The starting design is an antibody Fv that sits against a mostly helical face of its target, a bacterial RidA family protein.

Target: MSSSQHPYSLAFEKDGVVYISGATSIDYATHQPVEGDAQAVDAALDEVERRLRSVGLELRHIVKATYFLVDLGLREHANRQFETRFQDPRPARTVVGVAANPYGGKCVIDVIAHR

Starting design: VH: QVQLQQSGADLVRPGASVKLSCTASGFTITESSIHWVKQRPEQGLEWIGRIYPEDGDTKYAPKFQDKATLTADTSSNTAYLQLSSLTSEDTAVYYCGRDFNLDSWGQGTTLTVSS VL: DIVMTQSQKLMSTSVGDRVSITCKASQIVNKYVAWYQQKPGQSPKPLIYLASTRFTGVPDRFTGSGSGTDFTLTINNVQSDDLADYFCLQFLSSVLTFGAGTKLELK

This is the structural model for those sequences.
Amino acid sequence: MSSSQHPYSLAFEKDGVVYISGATSIDYATHQPVEGDAQAVDAALDEVERRLRSVGLELRHIVKATYFLVDLGLREHANRQFETRFQDPRPARTVVGVAANPYGGKCVIDVIAHR
Amino acid sequence: QVQLQQSGADLVRPGASVKLSCTASGFTITESSIHWVKQRPEQGLEWIGRIYPEDGDTKYAPKFQDKATLTADTSSNTAYLQLSSLTSEDTAVYYCGRDFNLDSWGQGTTLTVSS
Amino acid sequence: DIVMTQSQKLMSTSVGDRVSITCKASQIVNKYVAWYQQKPGQSPKPLIYLASTRFTGVPDRFTGSGSGTDFTLTINNVQSDDLADYFCLQFLSSVLTFGAGTKLELK
Repeated sequence: MSSSQHPYSLAFEKDGVVYISGATSIDYATHQPVEGDAQAVDAALDEVERRLRSVGLELRHIVKATYFLVDLGLREHANRQFETRFQDPRPARTVVGVAANPYGGKCVIDVIAHR
Repeated sequence: QVQLQQSGADLVRPGASVKLSCTASGFTITESSIHWVKQRPEQGLEWIGRIYPEDGDTKYAPKFQDKATLTADTSSNTAYLQLSSLTSEDTAVYYCGRDFNLDSWGQGTTLTVSS
Repeated sequence: DIVMTQSQKLMSTSVGDRVSITCKASQIVNKYVAWYQQKPGQSPKPLIYLASTRFTGVPDRFTGSGSGTDFTLTINNVQSDDLADYFCLQFLSSVLTFGAGTKLELK
């Protein structure tokens, strides 16, 4: 079963600036949280990438990323992503520890991109 | 151009310690993780560990936790590998590498442990 | 630790051939695999990362494929300069691990 309609946009563009709503580290077909620390952080960025592609953008268009982690020990996996999935110059980044994310996800990522 | 320049070959006695260096040019080491890899003659590659020079955070392969110490000096743009209690098993070529995908490698430092 | 297995330790080939070198992970590593070439007396040279992306300057006759646990480096139109050792690496986990290597030599 596909997920319900959202009361917000997954991607919103105004004046060439694209705002991607927080992508949670879940399997979007089942809404089950992705297990494994590295795999969860990977899944969240993969969903960001999917949303960007739906509006004709790629990861290289990201200018700012914010990571919401249930455990700051996960920050290493965000660093690995920044080292291997982005070209210079890398996006600006905020990482913050949170008590919980939707559906029990270990990681949420939101981004701002420019066309 | 990104380059990693390693210190020259070293001949040391068993039981001693040695500190190998890896100096970066073309990037600032605080932007990256710096990794170290061991290669014995006729053998494969063994990952020793990595450091994030920005905050000094380290991770080691279990085999090397009591053998290796990774440090960095951000003012000289240099990462270090210290090896302690040297034995003949430590005779090898040691490489430094940049980022989790090891997209740049130093030229290697040959360490010979001989009585 | 995640074990990376290169079951082919030695492969013989001829100039102009197509060669496939395999690497299997003991656990799912998604696409977080890289490939390196090493010639005698030299440091490893980066070829492929994220399973299929070529590093800058790598000829397009080198291609990578796979995801999950099974990965392949394919060399089309093998040239004498391609005779070397080839290593896979997984970089999904906090502890990086290499395959034991595959040596490519002339028949």

Numbering runs sequentially along each chain, and binder residues are marked heavy or light. The heavy chain gathers around target Glu76 and Glu83, reaching out to Arg75 and Arg90. The light chain covers target Asp42, Arg80 and Arg85. Every structure and outcome here is computed, with nothing measured in the laboratory.

## Candidate 1

Q: What do heavy Tyr52 to Leu and Asp55 to Gly do in CDR-H2?

A: The candidate ranks far lower, with no reliable pose. Tyr52 lay against target Asn79 and hydrogen-bonded to Glu83, while heavy Asp55 formed a salt bridge with target Arg75. Neither new side chain can make those polar bonds.

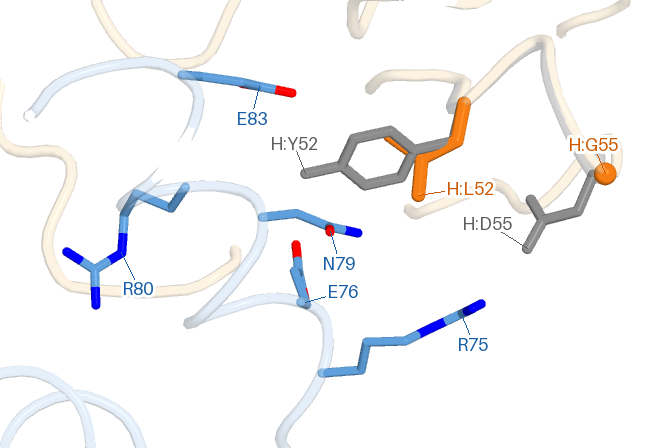
Heavy Tyr52 to Leu and Asp55 to Gly, overlaid near target Arg75, Asn79 and Glu83, with old side chains gray, new ones orange and the target blue. The close-ups each come from a single predicted structure, whose polar contacts are dashed; the discussion ignores those that don't recur across predictions.

## Candidate 2

Q: How do heavy Asp99 to Gly and Phe100 to Glu fare in CDR-H3?

A: The calculation strongly disfavors them and settles on no pose. Asp99 paired with target Arg90, and heavy Phe100 rested on target Glu76 and Arg80. Glycine may loosen the loop, while glutamate may be repelled by target Glu76 and Glu83.

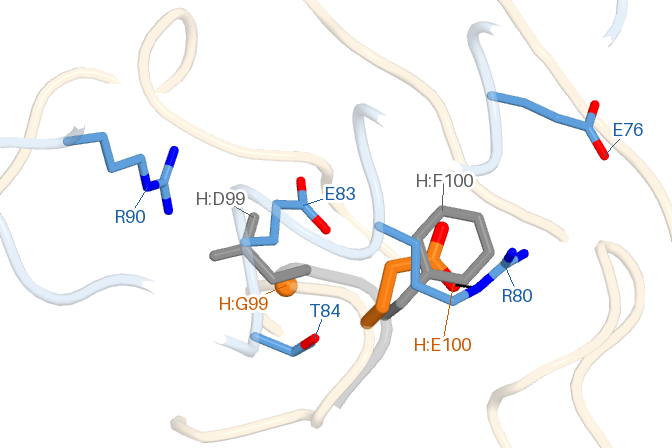
Heavy Asp99 to Gly and Phe100 to Glu near target Glu76, Glu83 and Arg90.

## Candidate 3

Q: What about heavy Tyr52 to Asp with light Tyr32 to Gly?

A: This comes out far behind in the prediction, its placement uncertain. Both rings go, including light Tyr32, which hydrogen-bonded to target Asp42 and Arg85 and leaned on Arg80. Their separate costs are unknown.

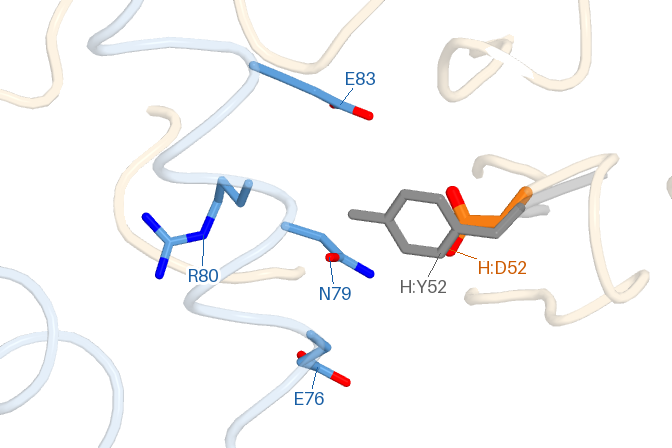
Heavy Tyr52 to Asp near target Asn79 and Glu83.

## Candidate 4

Q: And light Tyr32 to Asn alone, in CDR-L1?

A: It ranks higher and becomes the running best. Asparagine keeps a hydrogen bond to target Asp42 and trades the one to Arg85 for Arg80. An amide both donates and accepts, which plausibly suits these oppositely charged partners. Light Lys31 also loses its salt bridge to target Asp46 and its potentially repulsive approach to Arg85.

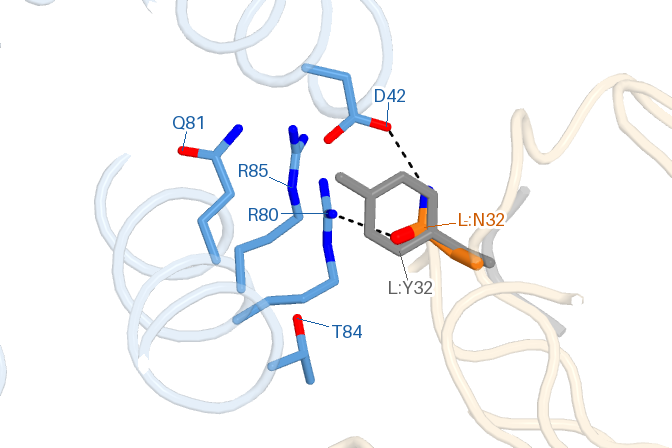
Light Tyr32 to Asn near target Asp42, Arg80 and Arg85.

## Candidate 5

Q: What follows from heavy Ser33 to Arg in CDR-H1?

A: A much weaker binder is expected, and no dependable pose emerges. Serine held target Glu83 through both backbone and side chain. Arginine offers a complementary charge but is probably too long for this spot.

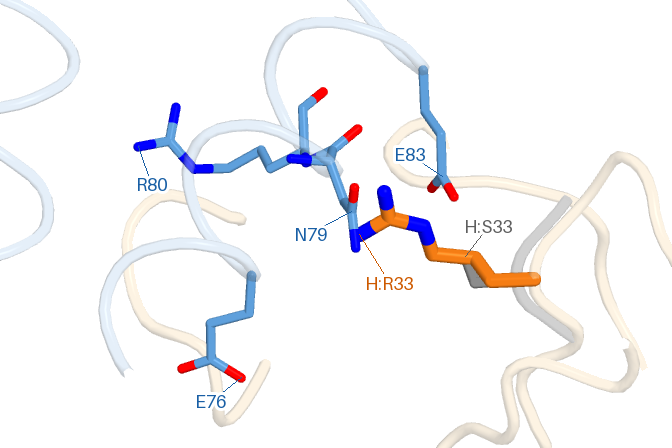
Heavy Ser33 to Arg, overlaid near target Glu83.

## Candidate 6

Q: How do heavy Tyr52 to Trp and light Leu92 to Gln compare?

A: They rank far lower, without a credible pose. In the running best, heavy Tyr52 touches target Asn79, and light Leu92 in CDR-L3 meets target Ala38 and Gln39, its backbone bonding to Arg80. The larger ring may crowd the helix, though either mutation could be responsible.

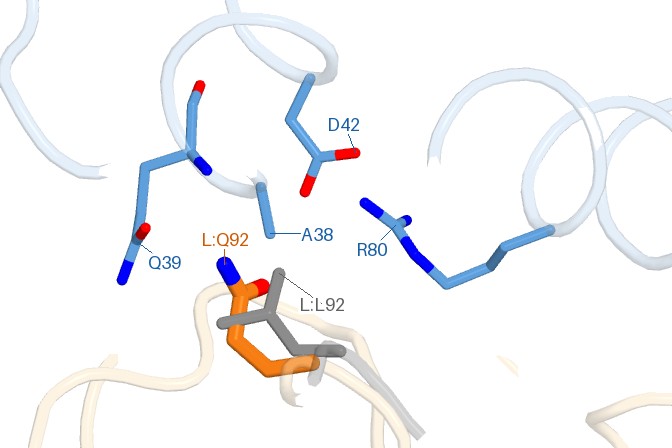
Light Leu92 to Gln, overlaid near target Ala38, Gln39 and Arg80.

## Candidate 7

Q: What do heavy Asn101 to Asp and light Leu92 to Tyr bring?

A: The pair is heavily disfavored by the calculation, which cannot place it reliably. Heavy Asn101 sat against target Thr84, so aspartate would bring negative charge near Glu83. Tyrosine may also be too bulky beside target Ala38.

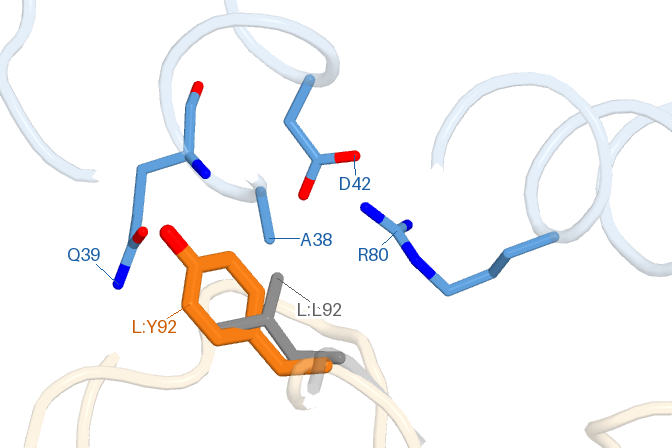
Light Leu92 to Tyr, overlaid near target Ala38 and Gln39.

## Candidate 8

Q: Where do heavy Asp55 to Gly and light Leu50 to Ile leave the design?

A: It falls far behind in the prediction. Isoleucine, in CDR-L2, still touches target Arg85, but glycine gives up the salt bridge to target Arg75. Backbone hydrogen bonds from heavy Ser33 to target Glu83 and light Leu92 to target Arg80 also vanish. The salt bridge may help seat the whole Fv.

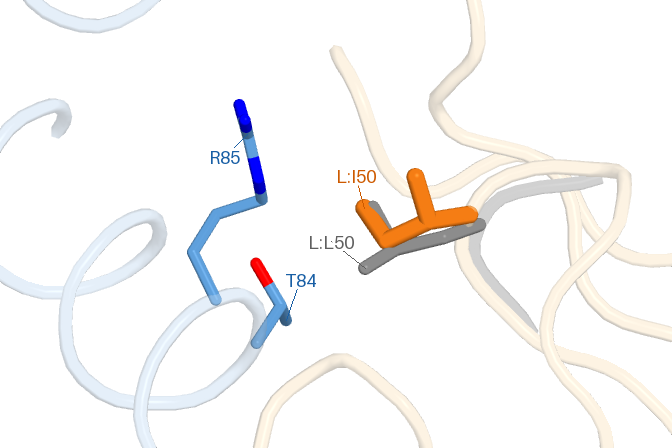
Light Leu50 to Ile near target Thr84 and Arg85.

## Candidate 9

Q: What happens with heavy Phe100 to Thr and light Ser94 to Asn?

A: The candidate ranks much lower, with its pose unresolved. Threonine probably cannot cover target Arg80 as the ring did, and asparagine may not reproduce the serine's hydrogen bond to target Glu76.

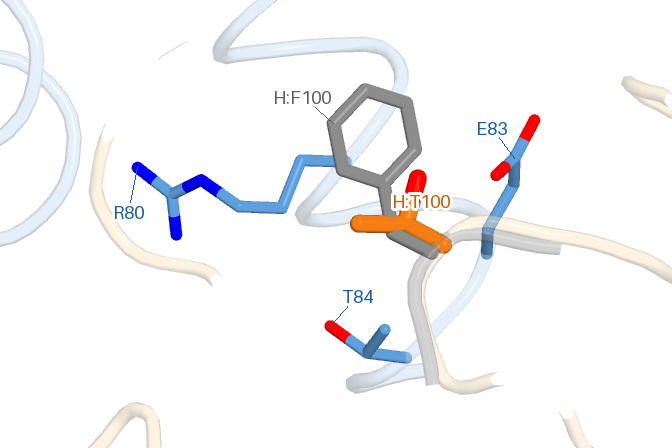
Heavy Phe100 to Thr, overlaid near target Arg80 and Glu83.

## Candidate 10

Q: What about heavy Asp99 to Ala with Phe100 to Trp?

A: The calculation favors this pair, and both join the running best. Alanine forfeits the salt bridge to target Arg90 but touches Glu83 without a competing negative charge. Tryptophan spans target Glu76 and Arg80, keeping the backbone bond to Glu83. Charge relief, broader contact or both could explain the gain.

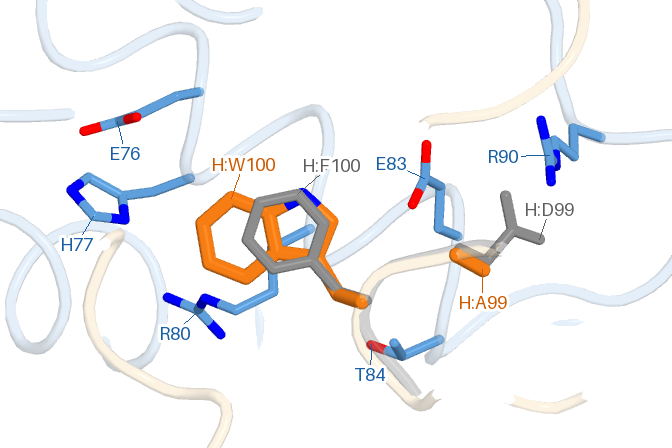
Heavy Asp99 to Ala and Phe100 to Trp near target Glu76, Arg80 and Glu83.

## Candidate 11

Q: How do heavy Ala99 to Ser and light Phe91 to Val perform?

A: Predicted binding is much weaker. Serine still meets target Glu83, whereas valine only grazes target Arg80 and Thr84, which the phenylalanine covered. Losing that ring is the likelier cause.

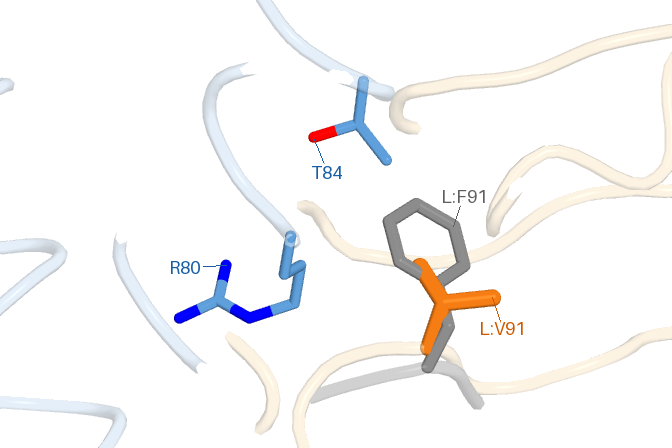
Light Phe91 to Val near target Arg80 and Thr84.

## Candidate 12

Q: What comes of light Asn32 to Tyr and Leu50 to His?

A: They rank far lower. Tyrosine still bonds to target Asp42 but merely leans on Arg80, while histidine stays against target Arg85. Heavy Arg98 gains a salt bridge to target Asp88 yet nears the like-charged Arg90. The result agrees with the earlier preference for asparagine, though histidine may contribute.

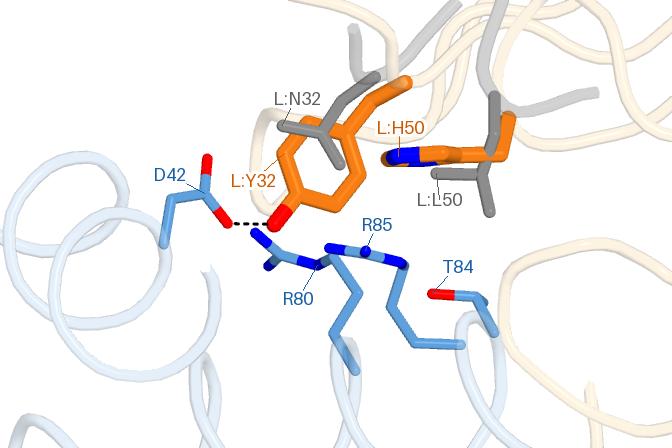
Light Asn32 to Tyr and Leu50 to His near target Asp42, Arg80 and Arg85.

## Candidate 13

Q: What is the effect of heavy Arg50 to Lys and light Leu92 to Asp?

A: The prediction is about level, so the running best stays. Lysine preserves the CDR-H2 salt bridge to target Glu76. Aspartate exchanges nonpolar contact for a hydrogen bond to target Gln39 but sits near the like-charged Asp42, so gains and costs may cancel.

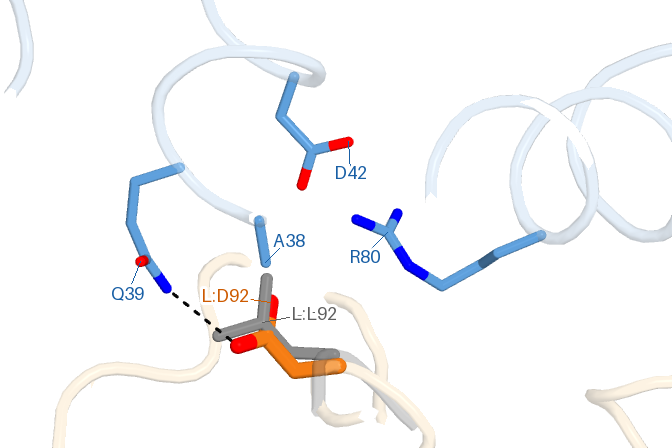
Light Leu92 to Asp near target Gln39, Asp42 and Arg80.

## Candidate 14

Q: And heavy Ser33 to Asp with Arg50 to Lys?

A: This is strongly disfavored by the calculation and yields no trustworthy pose. Lysine was tolerated in the previous pairing, so suspicion falls on aspartate, which replaces a hydrogen-bond donor to target Glu83 with a like charge.

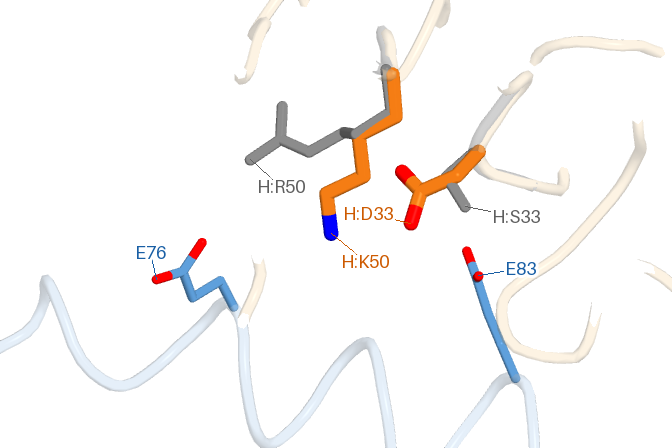
Heavy Ser33 to Asp and Arg50 to Lys, overlaid near target Glu76 and Glu83.

## Candidate 15

Q: What does heavy Asn101 to Asp do by itself?

A: It comes out far behind in the prediction, with no settled pose. Asparagine rested on target Thr84, and aspartate is nearly the same shape. Charge near target Glu83, or loss of the amide donor, is the probable cause.

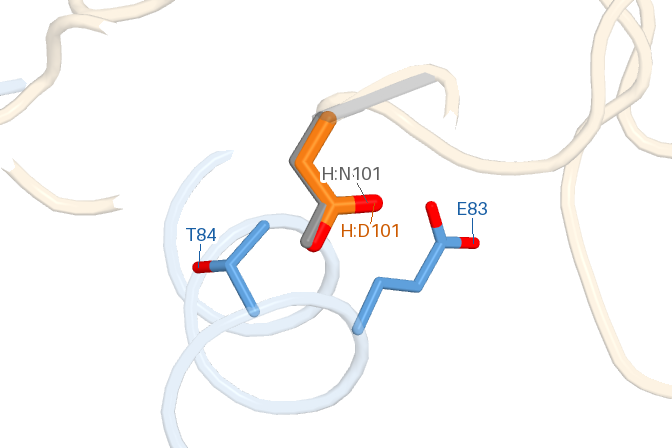
Heavy Asn101 to Asp, overlaid near target Glu83 and Thr84.

## Candidate 16

Q: How do heavy Tyr52 to Asp and light Leu92 to Ser fare?

A: They rank higher, and both are kept. Aspartate gives up contact with target Asn79 and lies near the like-charged Glu83, while serine only brushes target Ala38, His77 and Arg80. These contacts do not explain the gain. The same aspartate appeared in Candidate 3, so its surroundings seem to matter.

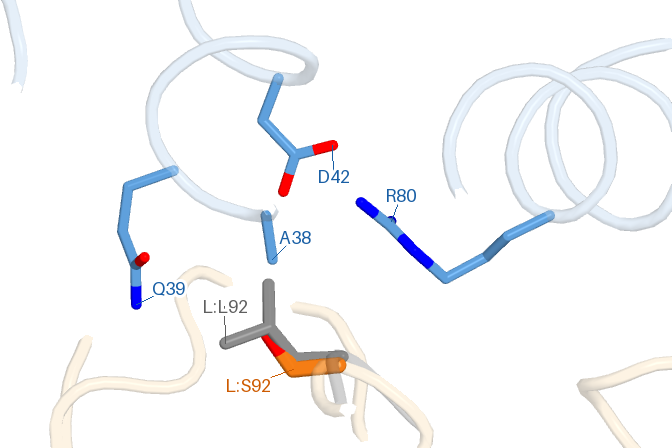
Light Leu92 to Ser near target Ala38, Gln39 and Arg80.

## What the predictions favor

Candidate 16 is the best overall, ranking far higher than the start with a confidently modelled interface. It carries heavy Asp52, Ala99 and Trp100 and light Asn32 and Ser92.

Final design: VH: QVQLQQSGADLVRPGASVKLSCTASGFTITESSIHWVKQRPEQGLEWIGRIDPEDGDTKYAPKFQDKATLTADTSSNTAYLQLSSLTSEDTAVYYCGRAWNLDSWGQGTTLTVSS VL: DIVMTQSQKLMSTSVGDRVSITCKASQIVNKNVAWYQQKPGQSPKPLIYLASTRFTGVPDRFTGSGSGTDFTLTINNVQSDDLADYFCLQFSSSVLTFGAGTKLELK

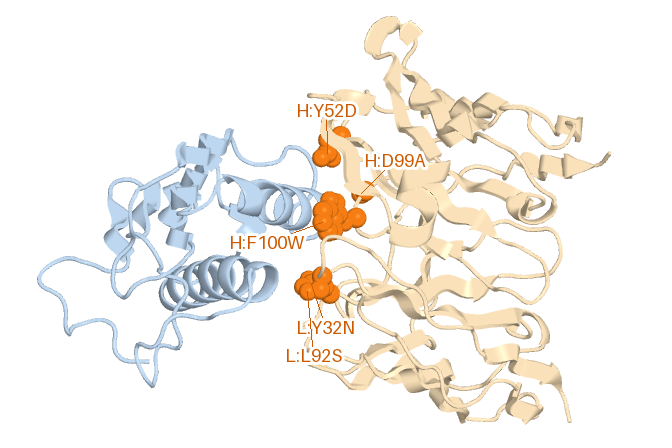
The final complex, with the target pale blue, the binder pale orange and changed side chains as orange spheres.

The predictions favor small, neutral side chains against target Glu83, as at heavy Ser33 and Ala99, and an uncharged amide at heavy Asn101 beside target Thr84. Around target Arg80, they favor aromatic rings at heavy Trp100 and light Phe91, with light Asn32 bridging to target Asp42. At the edge, heavy Asp55 pairs with target Arg75, while heavy Arg50 and Lys59 supply positive charge for target Glu76.

They disfavor arginine at heavy 33 and aspartate at heavy 101. On evidence from paired mutations, they also argue against acids at heavy 33 or 100, shrinking the central rings and removing heavy Asp55. Heavy 52 and light 92 appear to depend on context, and neither needs a large side chain.